# Editing a nanobody against an Oceanobacillus CHRD domain-containing protein

The target is a CHRD domain-containing protein from Oceanobacillus: MYNDHFFMTQLTGSKEVPPVHTNADGLALFHFDTRKNMIRFRLDVNDIGPITQANIHLGNRNIVGPIVAIIFEPEYSQTISGKKVIEGVIRERDLVGPLSGKSLSELIREMKVGKAFVNIQTSRYPKGEVRGKISQN

The starting nanobody, numbered sequentially rather than by an antibody scheme: QVQLQESGGGLVQPGGSLRLSCAASGDVDSILLMGWYRQSPGKQRELVATIMPTGLAAHVYSVKGRFTISRENAKNAWYLQMNSLKPEDTGVYYCHAMQSFDYQSWGQGTQVTVSS

Computed backbone of the complex, before any changes:
């Protein structure tokens, strides 16, 4: 019998702080696998500019808070833009900032209360092109 | 295993509406996420909309405000209401179910054609 901690966010420019005018959008999915003690994720992006980093931040709809996980960085000379699916995992050792040295359950708690956000930074929008609040299923 | 069957496609004029339906059978209690994808001629299959069992939904920008995904848990079904259809919405629409990140199910596809 498995607990299923599944989370989702829609990523848009209108949710950036300040809002960004872009046709880019995306979907981020997260699954906390308690047995393996990891969060699996999938980013499905469309019309995105060249990605420089994708992160999870603490914050609220009006405030960009500290990064707590870096979930994607392209390799040197690699360009990820347009339409792409990006998958990976977050382990406890991958937590940074205020959650450094904390359990994945603490990140999950922030997701449950609506204080965790995905932000995708691009060359054109170094502070972020699309953003979304992570919500529980 | 989960089997998916789409219906509701067809030919419609620009500005028209269609409602796609997806019926799921098999291990339906394993479904964590439901959705619709489409494939236009010469392009890759792309996400259109997705919905969780709780009703939390997301729509891609190009269809926001025109398309609405919905679900009916008692029937193991989900729907895509497509309004204000444009020629660029033409393509094969696939229903989609995710049981895990490693296990997903697809329907056979239903054609939607928007032309005068």
């Amino acid at each position: 019998m498995y607990n299923d901690h599944f989370f989702m966010t829609q990523l848009t420019g209108s949710k950036e702080v300040p809002p960004v005018h872009t046709n880019a959008d995306g979907l981020a999915l997260f699954h906390f696998d308690t047995r393996k003690n990891m969060i699996r994720f999938r980013l499905d992006v469309n019309d995105i500019g060249p990605i420089t980093q994708a992160n999870i931040h603490l914050g609220n709809r009006n405030i960009v808070g500290p990064i707590v996980a870096i979930i994607f960085e392209p390799e040197y000379s690699q360009t990820i833009s347009g339409k792409k699916v990006i998958e990976g995992v977050i382990r406890e050792r991958d937590l940074v900032g205020p959650l450094s040295g904390k359990s994945l359950s603490e990140l999950i708690r922030e997701m449950k209360v609506g204080k965790a956000f995905v932000n995708i930074q691009t060359s054109r929008y170094p502070k972020g092109e699309v953003r979304g609040k992570i919500s529980q299923n | 295993q989960v089997q998916l069957q789409e219906s509701g496609g067809g030919l419609v004029q620009p500005g028209g509406s269609l409602r796609l339906s997806c019926a799921a059978s098999g291990d339906v209690d394993s479904i964590l996420l439901m959705g619709w994808y489409r494939q236009s001629p010469g392009k890759q299959r792309e996400l259109v909309a997705t919905i969780m069992p709780t009703g939390l939904a997301a729509h891609v920008y190009s269809v926001k405000g025109r398309f609405t995904i919905s679900r009916e848990n008692a029937k193991n079904a989900w729907y895509l209401q497509m309004n204000s259809l444009k020629p660029e919405d033409t393509g094969v629409y696939y229903c989609h179910a995710m049981q895990s990140f490693d296990y997903q199910s697809w329907g056979q596809g239903t054609q939607v054609t928007v032309s005068s």

Every structure and outcome here comes from a computer prediction, not a laboratory measurement.

## Design 1: F101V

The binder's Phe101, in CDR3, lies against the target's Phe6, Leu29, Phe30, His31, Arg40, Phe41 and Arg42. F101V trades its ring for a small branched side chain.

Applied to this binder, F101V is predicted to be severely detrimental to binding, so the starting sequence remains the baseline. The model can no longer place the nanobody reliably. Valine is hydrophobic, but probably too small to cover this stretch of the target's strands.

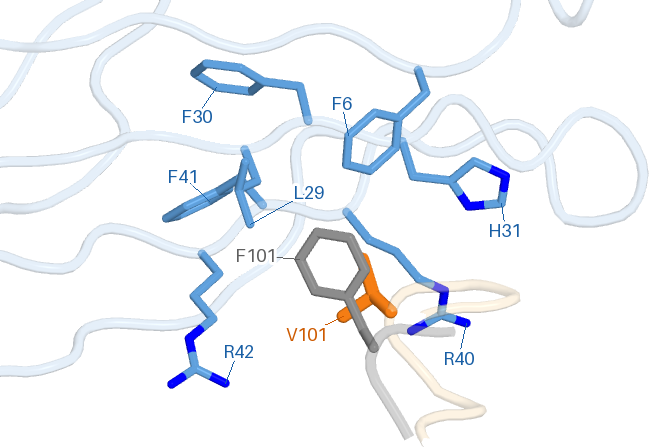
F101V beside target Phe6, Leu29, Phe30, His31 and Arg40 to Arg42, with the old side chain gray, the new one orange and target residues blue. Each close-up shows one of several predicted models, with close polar atoms joined by dashes; the text follows the consensus of the predictions, so the two can differ.

## Design 2: T54N

Thr54, in the binder's CDR2, touches and hydrogen-bonds to Asn137, the last residue of the target sequence.

T54N renders the binder more potent in the prediction and becomes the baseline. Asn54 still rests against Asn137, but the hydrogen bond is gone, so the contacts don't explain the gain.

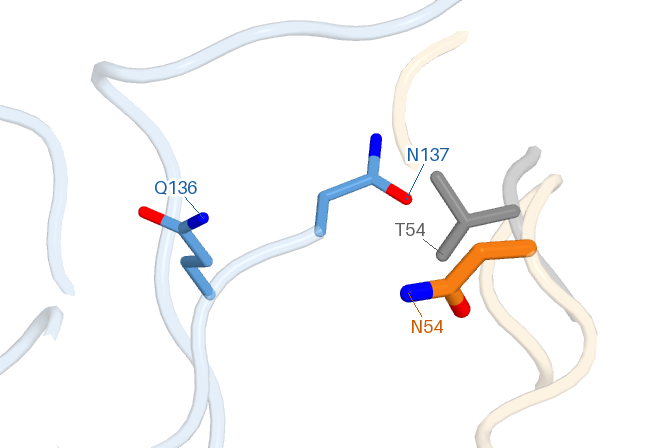
T54N with target Gln136 and Asn137.

## Design 3: Q104E

The binder's Gln104, in CDR3, only grazes the target's Arg42. Q104E keeps the side chain's shape and adds a negative charge.

Here's my read on Q104E: probably a gain in predicted affinity, and it joins the baseline. Glu104 forms a salt bridge with Arg42, the likely source of the benefit. Elsewhere, the binder's Asn54 gains a backbone hydrogen bond to target Asn137, while Phe101 loses touch with target Phe30.

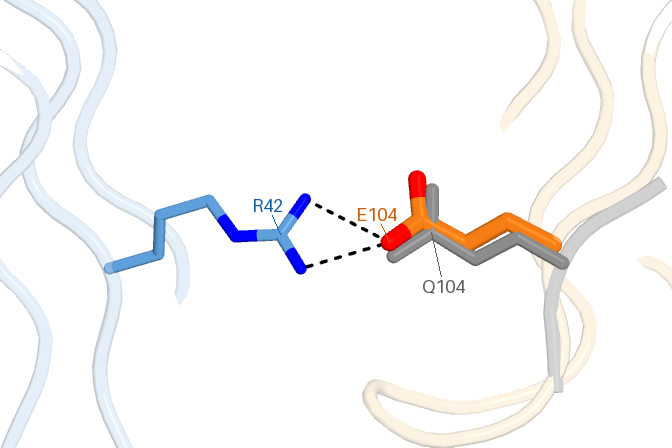
Q104E with target Arg42.

## Design 4: N54D/E104K

In the baseline, the binder's Asn54 touches target Tyr2 and Asn137, and makes hydrogen bonds involving the backbone with Gln136 and Asn137. Glu104 pairs with target Arg42.

Scoring of N54D/E104K against the target places it far below the baseline, and both edits are dropped. No dependable binding mode emerges. Lysine would replace the salt bridge with repulsion from Arg42, an obvious suspect, but the new charge at 54 could also contribute.

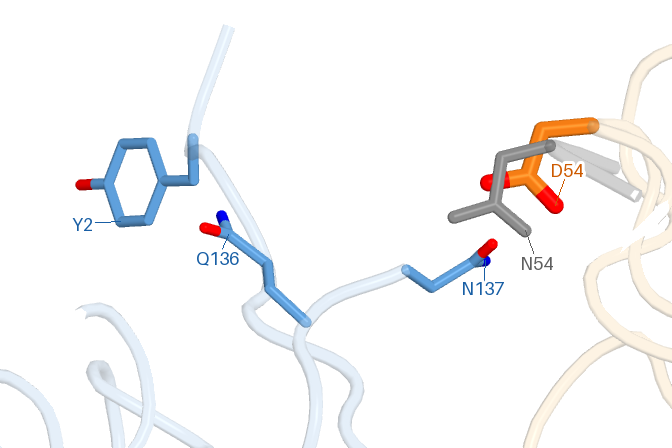
The N54D edit with target Tyr2, Gln136 and Asn137.

## Design 5: F101E

The binder's Phe101 now contacts target Leu29, Arg40, Phe41 and Arg42. F101E puts an acid near those arginines.

F101E is predicted to be very damaging to binding and is not kept. The model finds no convincing fit. Any attraction to the arginines apparently cannot replace the ring's packing, and a charge beside Leu29 would be costly to bury.

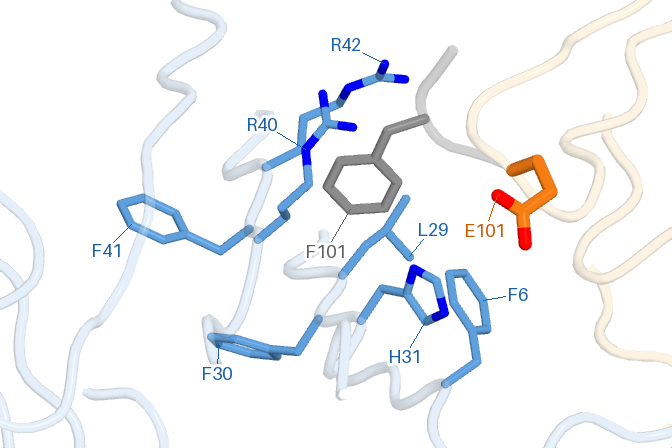
F101E, overlaid on the baseline's pose, with target Phe6, Leu29, Phe30, His31 and Arg40 to Arg42.

## Design 6: V28T

Val28, in the binder's CDR1, has no consistent contact with the target. V28T swaps a methyl group for a hydroxyl.

V28T leaves the binder neither more nor less potent in the model, so the baseline stands. Thr28 also stays clear of the target, which probably explains the indifference.

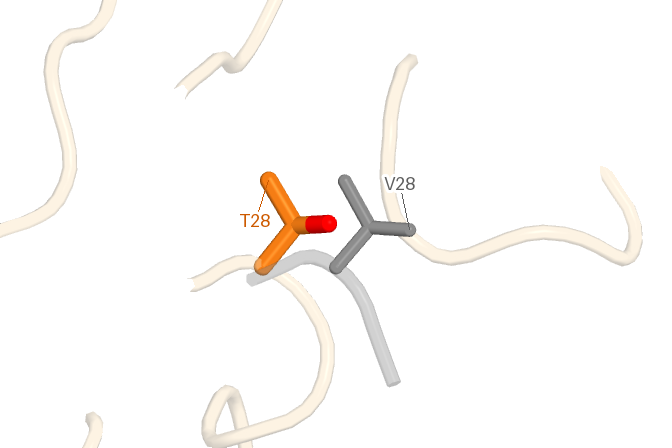
V28T, with no target residue near enough to be drawn.

## Design 7: L56K/Q99L

The binder's Leu56, in CDR2, leans on target Met8, while Gln99, in CDR3, makes no lasting contact.

My read on L56K/Q99L: probably a gain in computed affinity, and both edits enter the baseline. Neither new side chain holds a steady contact, but other binder residues adjust. Leu33 picks up target Met8, Glu46 reaches Lys83, and Phe101 regains Phe30. Meanwhile Met52 leaves target Phe6, and Asn54 loses its hydrogen bonds to Gln136 and Asn137. The benefit may come from a subtle reseating of the loops, and neither edit can be credited alone.

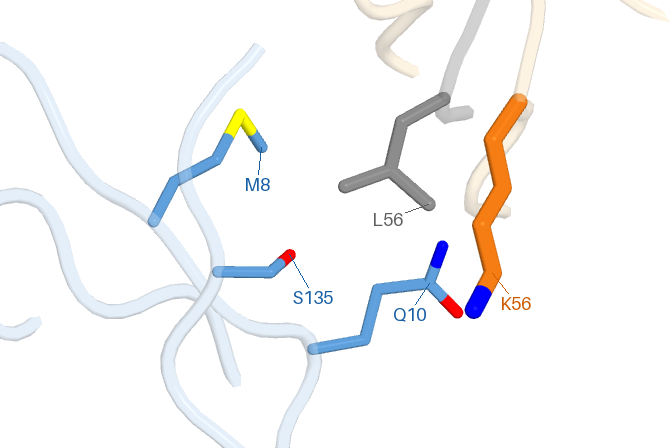
The L56K edit with target Met8, Gln10 and Ser135.

## Design 8: L32S/A58K

The binder's Leu32, in CDR1, nestles against target Tyr2, Asn3 and Phe6. Ala58, in CDR2, sits against target Gln10.

L32S/A58K lands far below the baseline in predicted binding and is discarded. Ser32 hydrogen-bonds to Asn3 and still touches Phe6, but loses Tyr2, while Lys58 keeps the Gln10 contact. A hydrogen bond may be poor compensation for leucine's nonpolar surface, though the much longer side chain at 58 could equally be responsible.

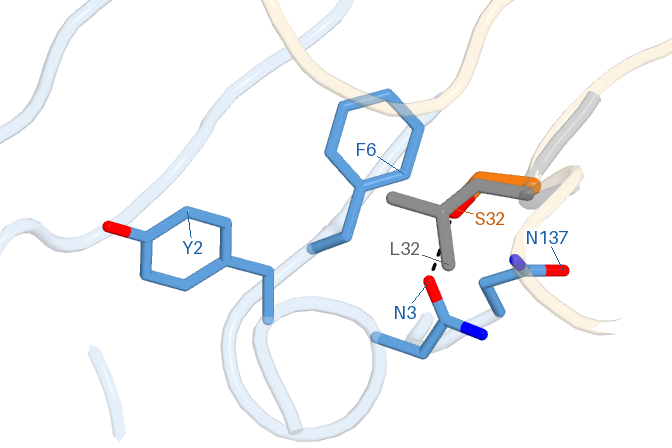
The L32S edit with target Tyr2, Asn3, Phe6 and Asn137.

## Design 9: F101K

The binder's Phe101 currently covers target Phe6, Leu29, Phe30, Arg40 and Phe41. F101K substitutes a long, flexible, positive side chain.

Applied to the baseline, F101K is predicted to be strongly detrimental, and Phe101 stays. The nanobody's placement becomes uncertain. Lysine lacks the ring's flat face and brings a like charge toward Arg40, and both probably count against it.

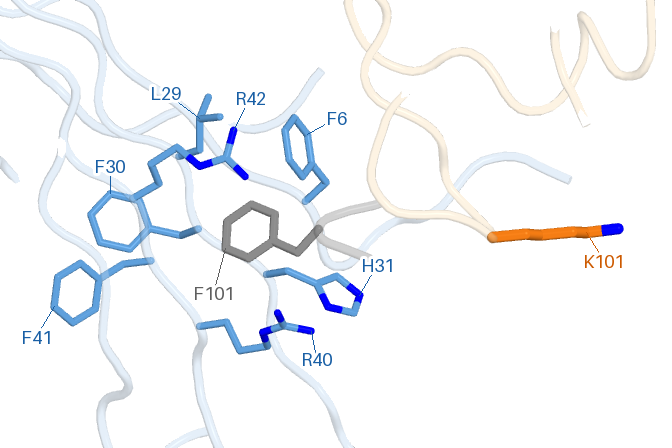
F101K, overlaid on the baseline's pose, with target Phe6, Leu29, Phe30, His31 and Arg40 to Arg42.

## Design 10: F101I

F101I offers the same target patch, from Phe6 and Leu29 across to Arg40, a nonpolar side chain larger than valine.

F101I renders the binder much less potent in the prediction and is set aside. Again the model cannot settle on a complex. Hydrophobicity alone seems insufficient here, and phenylalanine's size and flat shape likely matter too.

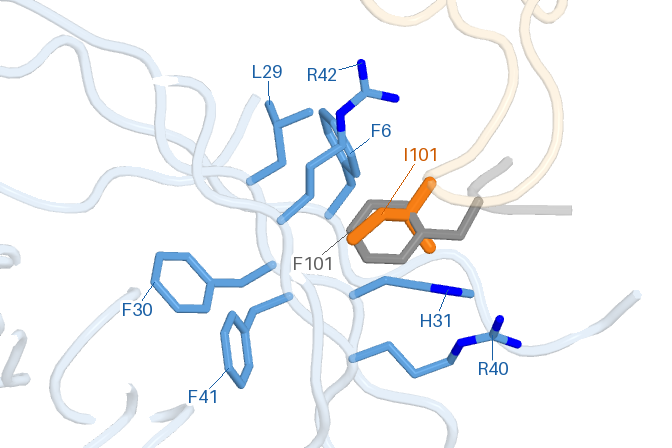
F101I with target Phe6, Leu29, Phe30, His31 and Arg40 to Arg42.

## Design 11: P53D/F101Y

The binder's Pro53, in CDR2, touches target Asn137, and Phe101 occupies its patch around target Leu29. P53D/F101Y replaces the rigid proline with an acid and adds a hydroxyl to the ring.

Here's my read on this pair: probably a large loss in predicted affinity, so neither edit is kept. There is no trustworthy complex to inspect. The hydroxyl may not fit, or CDR2 may need proline to hold its shape. Tyrosine by itself remains untested.

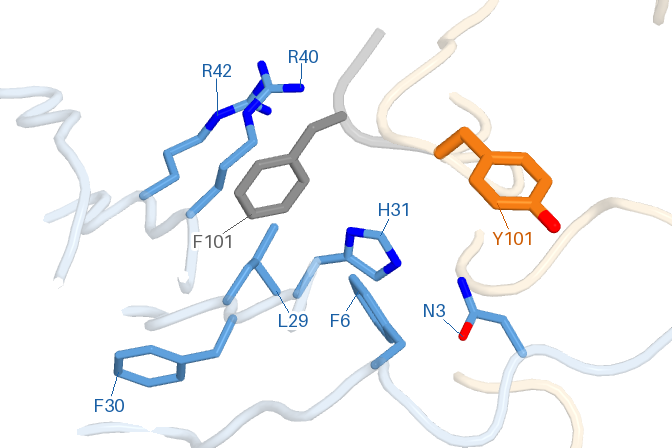
The F101Y edit, overlaid on the baseline's pose, with target Asn3, Phe6, Leu29, Phe30, His31, Arg40 and Arg42.

## Design 12: I31V

Ile31, in the binder's CDR1, has no regular partner on the target. I31V shortens it by one carbon.

Scoring of I31V puts it about level with the baseline, which stays unchanged. Val31 just brushes target Tyr2, presumably too lightly to matter.

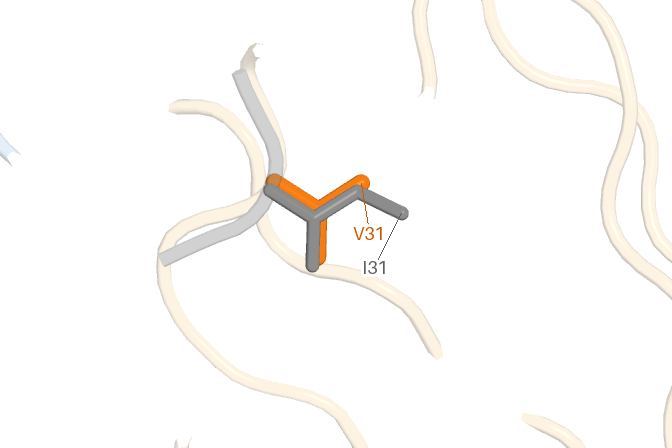
I31V, with no target residue close enough to be shown.

## Design 13: D102S

The binder's Asp102, in CDR3, forms a salt bridge with target Arg40. D102S leaves a polar but uncharged side chain.

D102S is predicted to be detrimental to binding and is not carried forward. Ser102 still hydrogen-bonds to Arg40, so the loss probably reflects the missing charge. This mirrors Q104E, where an acid also does better than a neutral residue beside an arginine.

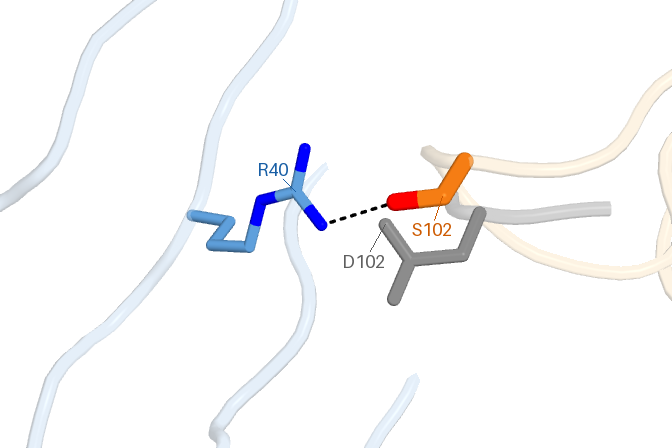
D102S with target Arg40.

## Design 14: L32F/M98I

The binder's Leu32 contacts target Tyr2, Asn3 and Phe6, while Met98, in CDR3, lies across target Phe6 and Leu29.

L32F/M98I makes the modelled binder far less potent, and the baseline holds. Phe32 retains only Phe6, and Ile98 merely skims Leu29 and Arg42. The binder's Leu33 also loses target Met8, and Phe101 loses Leu29 and Phe30. A bulkier ring or a stiffer, branched side chain may disrupt the close fit, but their effects cannot be separated.

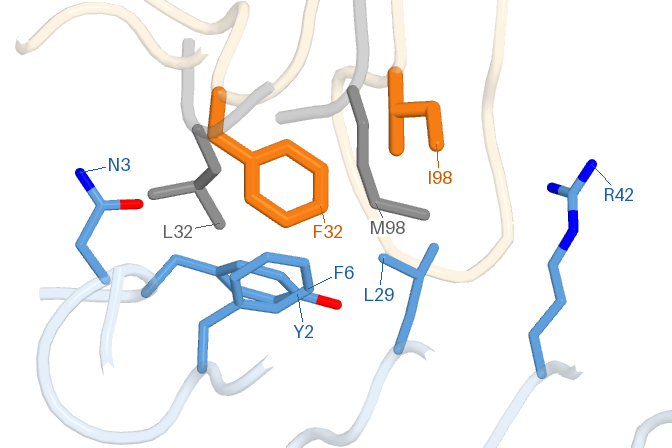
L32F/M98I with target Tyr2, Asn3, Phe6, Leu29 and Arg42.

## Design 15: L33F

The binder's Leu33, in CDR1, sits against target Met8 and Leu29. L33F enlarges it to an aromatic ring.

My read on L33F: probably a steep drop in predicted affinity, so Leu33 stays. Phe33 keeps those partners and adds Phe6, but the nanobody shifts. Its Tyr37 gains hydrogen bonds to target Arg42 and Asp44, and Met52 regains Phe6. In exchange, Glu46 loses target Lys83, Tyr61 stops packing against Asn23, and Met98 leaves Phe6. The ring probably pushes the binder into a poorer overall fit, despite the new contacts.

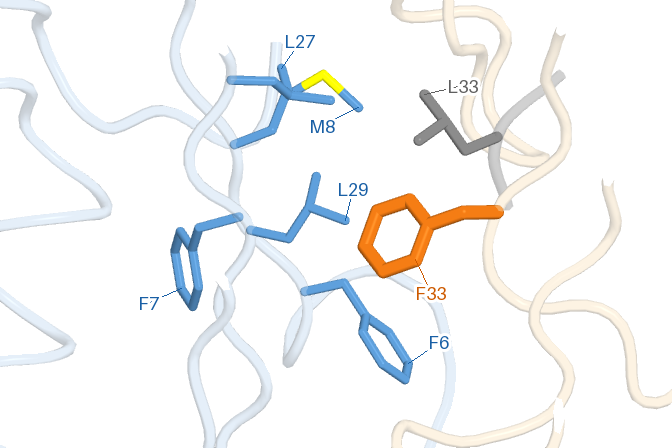
L33F with target Phe6, Phe7, Met8, Leu27 and Leu29.

## The resulting nanobody

The best design overall is design 7, carrying T54N/L56K/Q99L/Q104E. It is predicted to bind far better than the start, although its modelled interface is only moderately confident.

Its sequence: QVQLQESGGGLVQPGGSLRLSCAASGDVDSILLMGWYRQSPGKQRELVATIMPNGKAAHVYSVKGRFTISRENAKNAWYLQMNSLKPEDTGVYYCHAMLSFDYESWGQGTQVTVSS

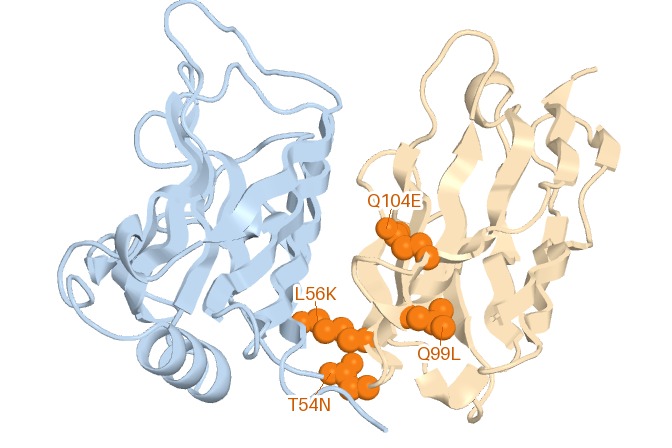
The final complex, with the target pale blue, the binder pale orange and side chains that differ from the start as orange spheres.

## What this target wants from a binder

The predictions favor close nonpolar packing over the target's Phe6, Met8 and Leu29, supplied by the binder's Leu32, Leu33, Met98 and Phe101. Phenylalanine at 101 is the clearest preference, and leucine beats a larger ring at 33. Keeping Leu32 and Met98 looks prudent, though they change only in paired edits.

Next to that patch, the predictions favor acids at binder positions 102 and 104, facing target Arg40 and Arg42.

The binder's CDR2 adds Met52 and Pro53 near target Asn137 and Ala58 near Gln10, while Leu47, Thr50, Val60 and Tyr61 meet the target's stretch from Asn23 to Leu27. None of these is tested alone. Asn54 and the Lys56/Leu99 pair are favored without a clear direct contact to explain them, and positions 28 and 31 tolerate the conservative swaps tried.

The predictions argue against aliphatic or charged replacements for Phe101, extra bulk at 33, and giving up either acid that faces the target's arginines.